Student: The target is a VWFA domain-containing protein from Alicyclobacillaceae.

Target sequence: MGVKELRDKQATIRQLLIITDGCSNVGEDPVTAATQARQKTVVVNVIGIVDKGDLGKQGRSEAMSIAEAGGGMCRLVQAADLAATAQMMTHQTMQMTLQQVVNQQLLQVVGKTTEDLPPAERTKVMQLMDKLEEEVCLELVVALDTSASMREKMPLVQEAVRDLTLSLQAREGDSRVAVVAFPGNHDEMVRVVQPFSDQLDLSALESVWTARGGTPTGPAISFATRLFDELGRPNRTDNDEDSGWTDVSLQS

Starting minibinder: NLSKVEQFERLVEYYLKENHAVALRLYKSKDGKTRKEIKKELRIVVRHLFRSMEALEEERAREAQ

Co-folded model of the target and the binder:
């Protein structure tokens, strides 16, 4: 597949961004869930908020392991840096994904990766990757930790998600963003704050509050991963097992 | 006087504030022509923010050596 064909094929990049200040303590193992997300071509990024000591050594290690298993990045930051960090990580991860795809195609066609090319040709490939990043379709789920410790951080989290979503709207390619909260309301493990949309619902985002319950990071990853499947299914199949996705948020 | 790291930190803070302001204007805008122009402005501000962050990270790495 040539460079023009790659651009014309309308590739879609799928990312999950987790924002948390604590350790998982409810439900399935988040590292296992992140491994399963990667197997379905979803890249998992994690921002760990380190303000006021809520994210200890165990939580930092967990955040790094989740991102590693999900093929993404982990950044440990103060809440004030969330907006810049979220935007930068999303773009860097898109560049990494595009580099992997381009190198795989180069290996198949010419038996070389980008690093093996002469300097002038390598520069042209890097310029192409910059253009593809602007034009590729992005599907992003933002999973927000809404445990009680996040209460004072939530205004900065909301600001970061707003700015990330709107900055993605400046891209030439389509960007669709969904927002989920974990834990959800009452006995729910996960709540959809905003389904996939081209536009931000600021009222829905501002209505996010901390909830009782634990930190069900694994269930949140699994839920977010399946949310991408609902976008990718244009027709019903003879097997409707995907309809079980709503049972996690509806059963209590 | 400010160190190079501190100068870049202030630059990042400046563009982050610009990013918030332009993003808010885009959110409040309803006219399609106006929104298109604000999106162009936001793209420029985001690019400057990223360049400023890269410069800051490079200078922090230089001081760590």
């Amino acid at each position: 597949m040539g460079v023009k064909e790659l651009r014309d094929k309308q590739a879609t990049i799928r990312q999950l961004l987790i924002i948390t200040d604590g350790c998982s303590n409810v439900g399935e193992d988040p590292v296992t869930a992140a491994t399963q997300a990667r197997q379905k071509t979803v890249v998992v990024n994690v921002i760990g908020i380190v303000d006021k000591g809520d994210l200890g050594k165990q939580g930092r290690s967990e955040a790094m392991s989740i991102a590693e298993a999900g093929g993404g990045m982990c950044r440990l930051v103060q809440a004030a840096d969330l907006a810049a960090t979220a935007q930068m990580m999303t773009h860097q991860t898109m560049q990494m994904t595009l580099q992997q795809v381009v190198n795989q195609q180069l290996l198949q066609v010419v038996g070389k990766t980008t690093e093996d090319l002469p300097p002038a040709e390598r520069t042209k490939v890097m310029q192409l990757m910059d253009k593809l990043e602007e034009e590729v379709c992005l599907e992003l789920v933002v999973a927000l930790d809404t445990s009680a410790s996040m209460r004072e951080k939530m205004p900065l989290v909301q600001e970061a998600v707003r700015d990330l979503t709107l900055s993605l709207q400046a891209r030439e390619g389509d960007s669709r963003v969904a927002v989920v909260a974990f834990p959800g309301n009452h006995d729910e493990m996960v709540r959809v704050v905003q389904p996939f949309s081209d536009q931000l619902d600021l009222s829905a985002l501002e209505s996010v509050w901390t909830a009782r319950g634990g930190t069900p990071t694994g269930p949140a990853i699994s839920f977010a991963t399946r949310l991408f499947d609902e976008l990718g299914r244009p027709n019903r199949t003879d097997n409707d097992e995907d309809s079980g996705w709503t049972d996690v948020s509806l059963q209590s | 006087n400010l160190s190079k790291v501190e100068q870049f930190e202030r630059l990042v803070e400046y563009y982050l504030k610009e990013n918030h302001a332009v993003a808010l204007r885009l959110y409040k805008s309803k006219d399609g022509k106006t929104r298109k122009e604000i999106k162009k402005e936001l793209r420029i501000v985001v690019r400057h923010l990223f360049r400023s962050m890269e410069a800051l990270e490079e200078e922090r790495a230089r001081e760590a050596q």

Tutor: Every structure and every effect on binding here is a model's prediction, plausible perhaps, but not measured.

Student: What does L16K do to the starting binder?

Tutor: The model cannot place the starting binder reliably, so its Leu16 has no contacts to compare. The mutant is predicted to bind much more tightly and becomes the incumbent, the design to build on and beat. Lys16, in the first helix, forms a salt bridge with target Asp81 and rests against Ala84. Pairing opposite charges probably helps fix the binder's position.

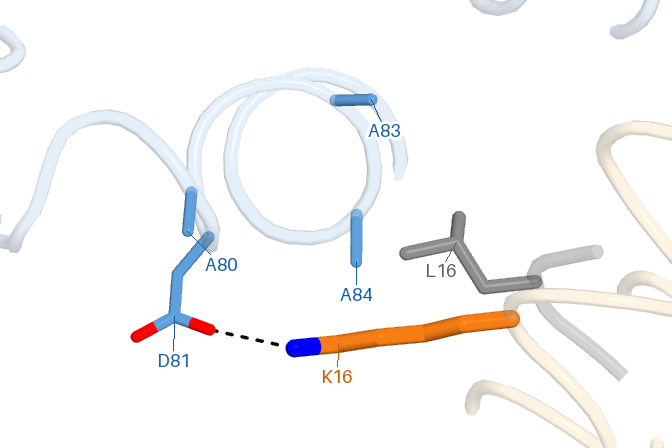
L16K, with the old side chain in gray, the new one in orange, and target Ala80, Asp81, Ala83 and Ala84 in blue. Dashes in these pictures mark polar contacts in a single prediction; only those that persist from model to model count as bonds in the text.

Student: What about L24T, further along that helix?

Tutor: Binder Leu24 only grazes target Arg162. Predicted affinity is higher with the swap, so it is kept. Thr24 hydrogen-bonds to Arg162, although binder Tyr27 loses contact with target Leu166. A small polar side chain seems a better neighbor for the charged arginine than leucine.

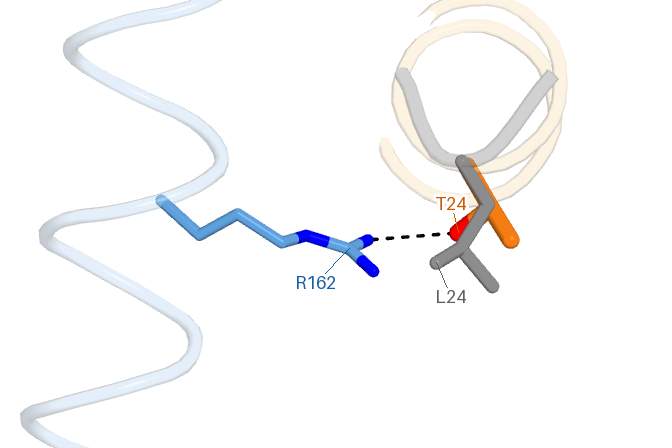
L24T beside target Arg162.

Student: And K39H, in the second helix?

Tutor: Binder Lys39 lies against target Ala170. This mutant is predicted to bind much more weakly, and the incumbent stays. His39 still touches Ala170, so the contacts do not explain the drop.

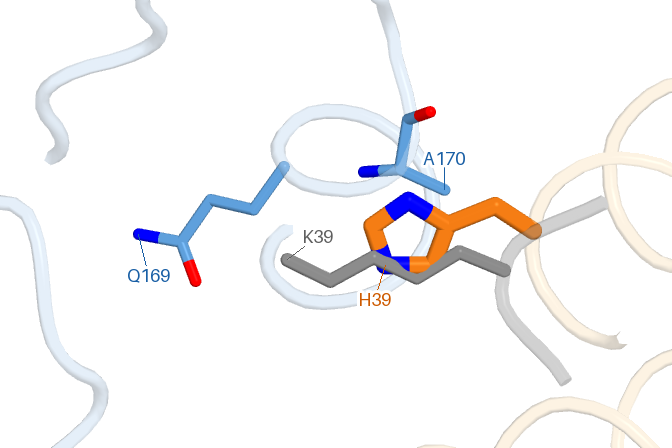
K39H with target Gln169 and Ala170.

Student: How does K28N+F50V+E54V fare?

Tutor: In the binder's first helix, Lys28 has no lasting contact with the target. In its second, Phe50 touches target Gln87, Met88 and His91, and Glu54 touches Met88. The mutant is more likely to bind, by the model, and all three swaps enter the incumbent.

Asn28 likewise finds no regular partner. Val50 sits against target Met88 and His91, and Val54 against Met88 and Gln92. Binder Val46 gains target His91 and Ser167, while binder Leu42 leaves Ser167. Compact nonpolar side chains may seat the helix better around Met88, but no single swap can take the credit.

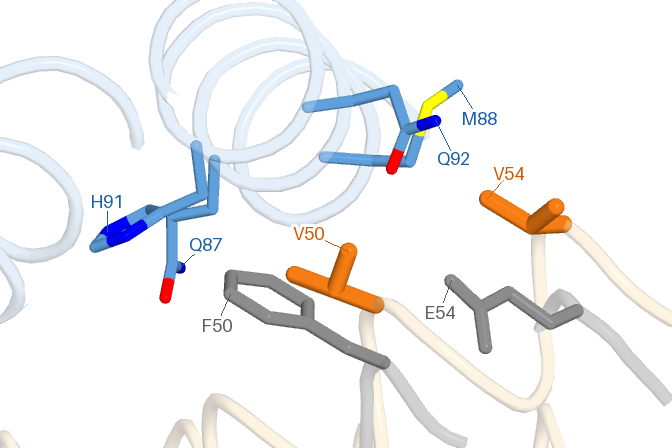
F50V+E54V with target Gln87, Met88, His91 and Gln92.

Student: What happens with N19D?

Tutor: Asn19, in the binder's first helix, hydrogen-bonds to target Gln87. Predicted affinity is about the same, so the incumbent keeps asparagine. Asp19 preserves the bond while bringing a negative charge near target Asp163, apparently at little net cost.

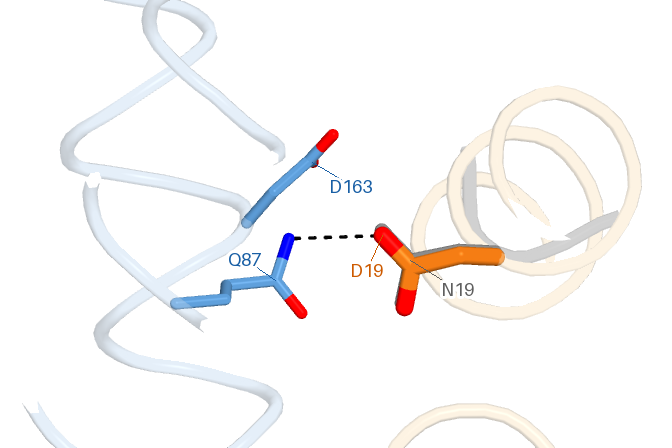
N19D with target Gln87 and Asp163.

Student: And aspartate at another position, T24D?

Tutor: Binder Thr24 has its hydrogen bond to target Arg162. The mutant is predicted to bind about as tightly, and Thr24 stays. Asp24 makes a salt bridge with that arginine. Either polar partner seems to serve, perhaps because the cost of stripping water from a charge offsets the added attraction.

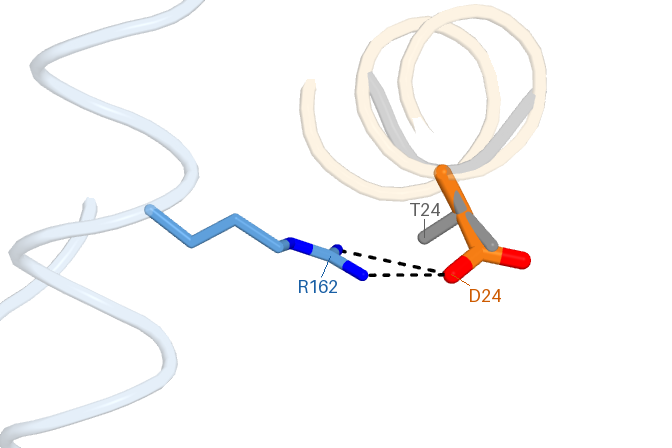
T24D beside target Arg162.

Student: What does R43L do?

Tutor: Arg43, in the binder's second helix, leans on target Glu134 and Ala170 and hydrogen-bonds to the Ala170 backbone. By the model, binding is about equally likely, and the swap is not kept. Leu43 touches target Glu134 and Arg171 without that bond, suggesting that nonpolar bulk can stand in here.

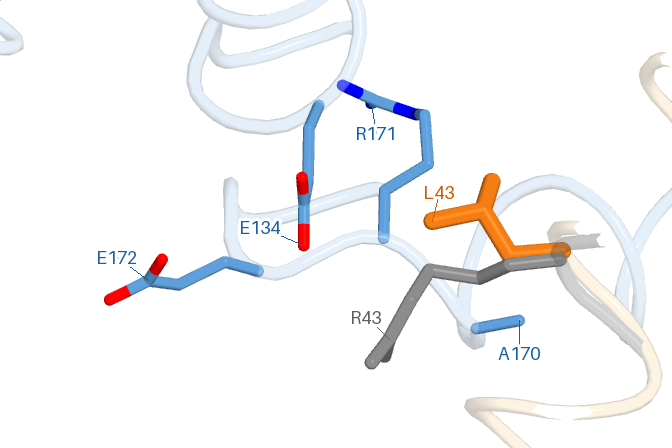
R43L with target Glu134, Ala170, Arg171 and Glu172.

Student: How about Y27I+R43K+V50S?

Tutor: In the incumbent, first-helix Tyr27 touches target Arg162, Leu166 and Leu202. Binder Arg43 meets target Glu134 and Ala170, and binder Val50 meets Met88 and His91. Predicted affinity is lower, so the incumbent stands.

Ile27 does not reach Leu202, and Ser50 loses His91. Lys43 trades the backbone hydrogen bond for a salt bridge with Glu134, while binder Arg47 loses its own bridge there. Binder His20 gains a hydrogen bond to target Glu159, and binder Ala23 leaves target Asp163. Reduced packing at positions 27 and 50 is a plausible cause, though the swaps cannot be separated.

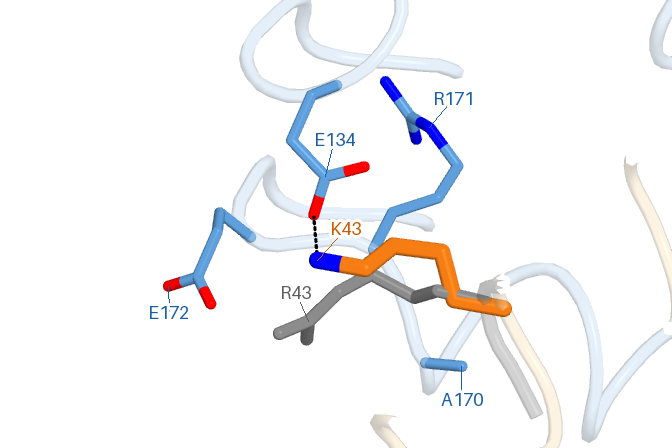
R43K with target Glu134, Ala170, Arg171 and Glu172.

Student: What comes of K39S+R43A+M53V?

Tutor: All lie in the binder's second helix. Lys39 touches target Ala170, Arg43 touches target Glu134 and Ala170, and Met53 spans target Ala84 and Met88. The mutant is predicted to bind more weakly and is set aside. Ser39 merely brushes target Gln169 and Ala170, Ala43 hardly reaches Ala170, and Val53 retains only Met88. The shorter side chains probably cover too little surface, but their shares in the loss are unknown.

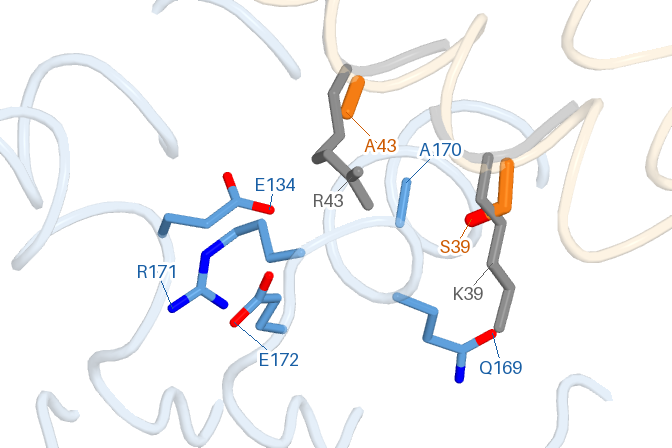
K39S+R43A with target Glu134, Gln169, Ala170 and Arg171.

Student: And V46T?

Tutor: Binder Val46, in the same helix, rests on target His91 and Ser167. Predicted affinity hardly moves, and valine stays. Thr46 keeps His91, binder Leu42 takes over the Ser167 contact, and binder Ala23 leaves target Asp163. Threonine has much the same branched shape as valine, which may explain the tolerance.

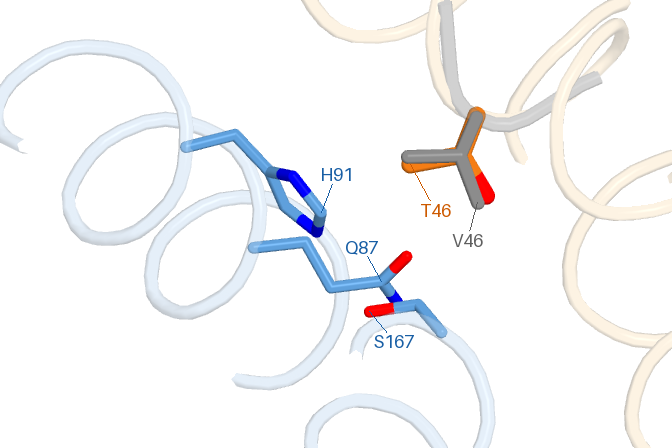
V46T with target Gln87, His91 and Ser167.

Student: What about G32E?

Tutor: Gly32, in the binder's second helix, has no consistent partner on the target. The model finds the mutant about as likely to bind, leaving the incumbent in place. Glu32 finds no partner either, so the position probably lies outside the interface.

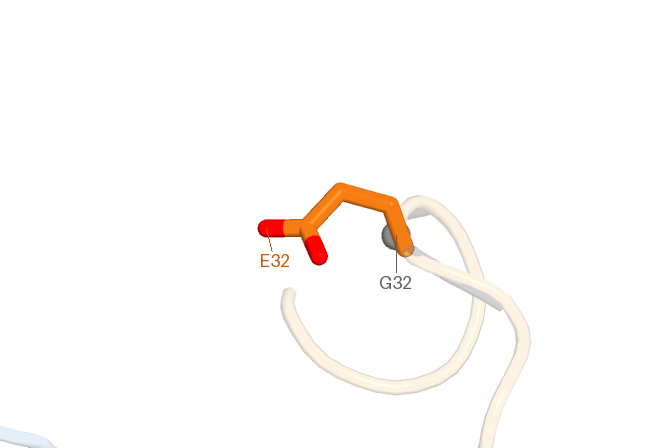
G32E, with no target residue near enough to draw.

Student: How does R10K+A23I+V46T compare?

Tutor: In the binder's first helix, Arg10 makes no persistent contact and Ala23 touches target Asp163. Binder Val46 meets target His91 and Ser167. Predicted affinity is essentially unchanged, and none of the swaps is kept.

Lys10 remains unengaged, Thr46 keeps only His91, and Ile23 adds target Leu166. Binder Arg47 gains target Asp130, but binder Thr24 loses its bond to target Arg162, and binder Leu42 leaves Leu166. The gains and losses may cancel.

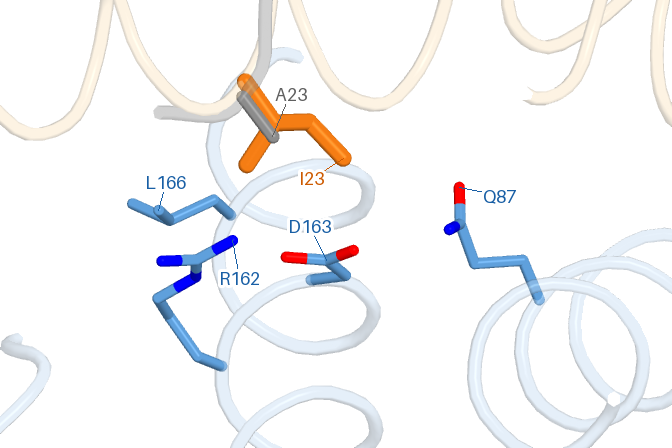
A23I with target Gln87, Arg162, Asp163 and Leu166.

Student: What does L49V do?

Tutor: Leu49, in the binder's second helix, sits against target Ala84. By the model, this mutant is less likely to bind, so leucine stays.

Val49 touches target Ala84 and Gln87, but contacts shift along the first helix. Binder Lys16 loses its salt bridge with target Asp81 and bonds to the backbone of target Ala80. Binder Leu26 and Tyr27 lose target Leu166 and Arg162, respectively. Meanwhile, binder Asn19 gains a hydrogen bond to target Ser167, and binder His20 packs against target Asp163. Leucine's reach may hold the binder in a better position, which the new contacts do not make up for.

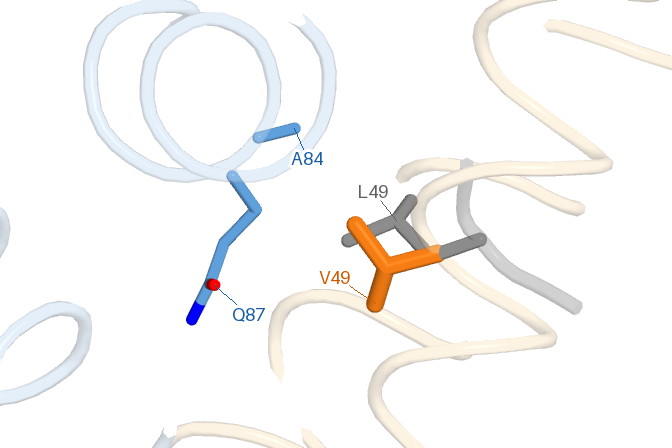
L49V with target Ala84 and Gln87.

Student: And K16Y+Y27M+R43V?

Tutor: Binder Lys16 pairs with target Asp81 and touches Ala84. Binder Tyr27 covers target Arg162, Leu166 and Leu202, and binder Arg43 meets Glu134 and Ala170. Predicted affinity is lower, and the incumbent is retained.

Tyr16 lies on target Ala83 and Ala84 and hydrogen-bonds to Glu159, but the salt bridge is gone. Met27 misses Leu202, and Val43 keeps its neighbors without the backbone bond. Binder Asn19 and Leu42 gain target Ser167 as binder Val46 loses it, and binder Ala23 gains Leu166. Losing Asp81 and Leu202 would fit earlier declines, though no swap is isolated here.

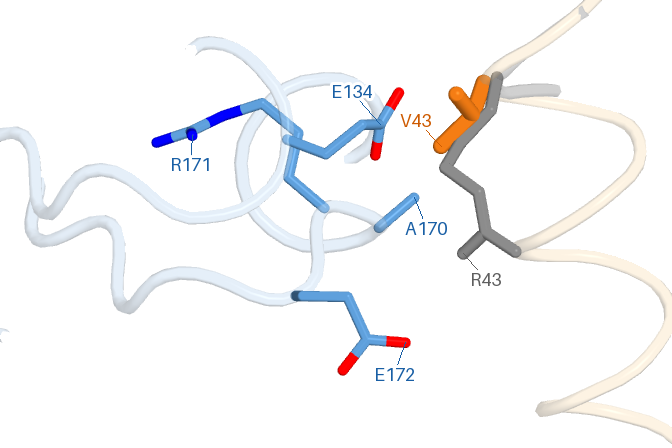
R43V with target Glu134, Ala170, Arg171 and Glu172.

Student: What happens with A23V?

Tutor: Binder Ala23 rests against target Asp163. The mutant is predicted to bind about as tightly, so alanine stays. Val23 adds target Leu166, and binder Arg47 gains target Asp130. However, binder His20 loses target Glu159 and Asp163, and binder Thr24 loses its bond to Arg162. Extra bulk seems to buy packing at the expense of nearby polar contacts.

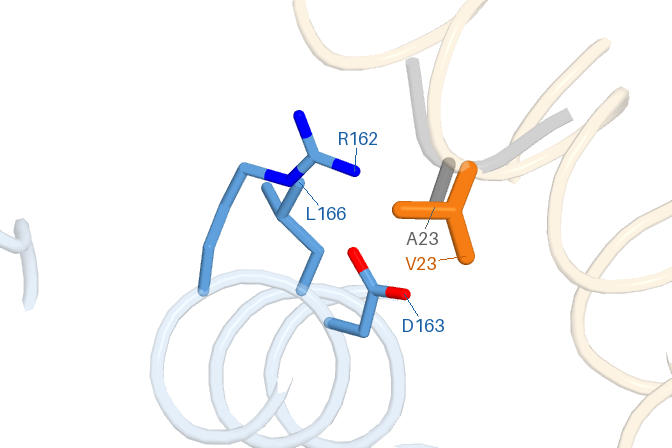
A23V with target Arg162, Asp163 and Leu166.

Student: And in combination, as A23V+G32S+V46T?

Tutor: Binder Ala23 touches target Asp163, binder Gly32 has no regular partner, and binder Val46 touches target His91 and Ser167. Predicted affinity is again similar, and the incumbent holds. Val23 adds target Leu166, Ser32 stays unengaged, and Thr46 keeps only His91. Binder Leu42 moves from Leu166 to Ser167, binder Arg47 gains target Asp130, and binder Thr24 loses its bond to Arg162. This looks like another even trade.

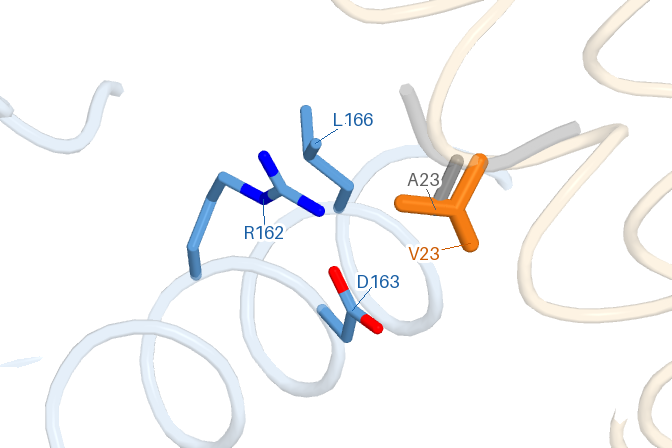
A23V beside target Arg162, Asp163 and Leu166.

Student: Which design ranks highest overall?

Tutor: The incumbent carrying L16K+L24T+K28N+F50V+E54V. It is predicted to bind much more tightly than the start, and the model is confident of its interface.

Its sequence: NLSKVEQFERLVEYYKKENHAVATRLYNSKDGKTRKEIKKELRIVVRHLVRSMVALEEERAREAQ

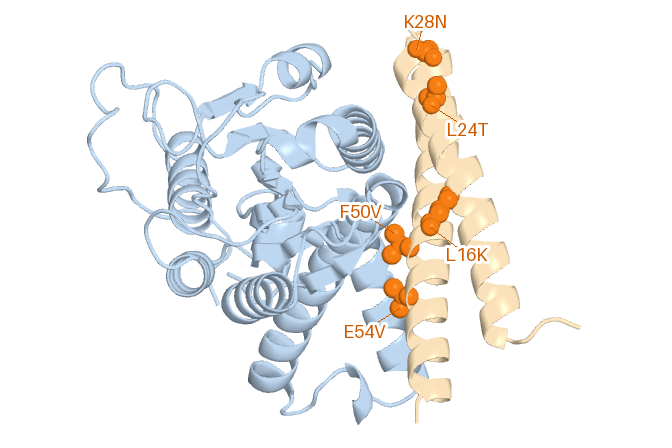
The whole final complex, with the target pale blue, the binder pale orange, and side chains that differ from the start as orange spheres.

Student: What does this target want from a binder?

Tutor: On the binder's first helix, the predictions favor lysine at 16 for target Asp81, and a small polar residue at 24, threonine or aspartate, for target Arg162. Binder Asn19 and His20 supply hydrogen bonds to target Gln87 and Asp163. Binder Leu26 and Tyr27 cover target Leu166, with the large aromatic ring also reaching Leu202.

On the second helix, they favor a nonpolar face of Val46, Leu49, Val50, Met53 and Val54 against target Ala84, Met88 and His91. Long side chains at binder 39, 42 and 43 reach target Ala170, while binder Arg47 and Glu57 form salt bridges with target Glu134 and Arg75.

The predictions tolerate aspartate at 19, more bulk at 23, changes at 32, leucine at 43 and threonine at 46, without rewarding them. They argue against leucine at 16 or 24, histidine at 39 and valine at 49. Less certainly, since those swaps come in groups, they disfavor replacing binder Tyr27, putting serine at 50, or shortening 39, 43 and 53 together.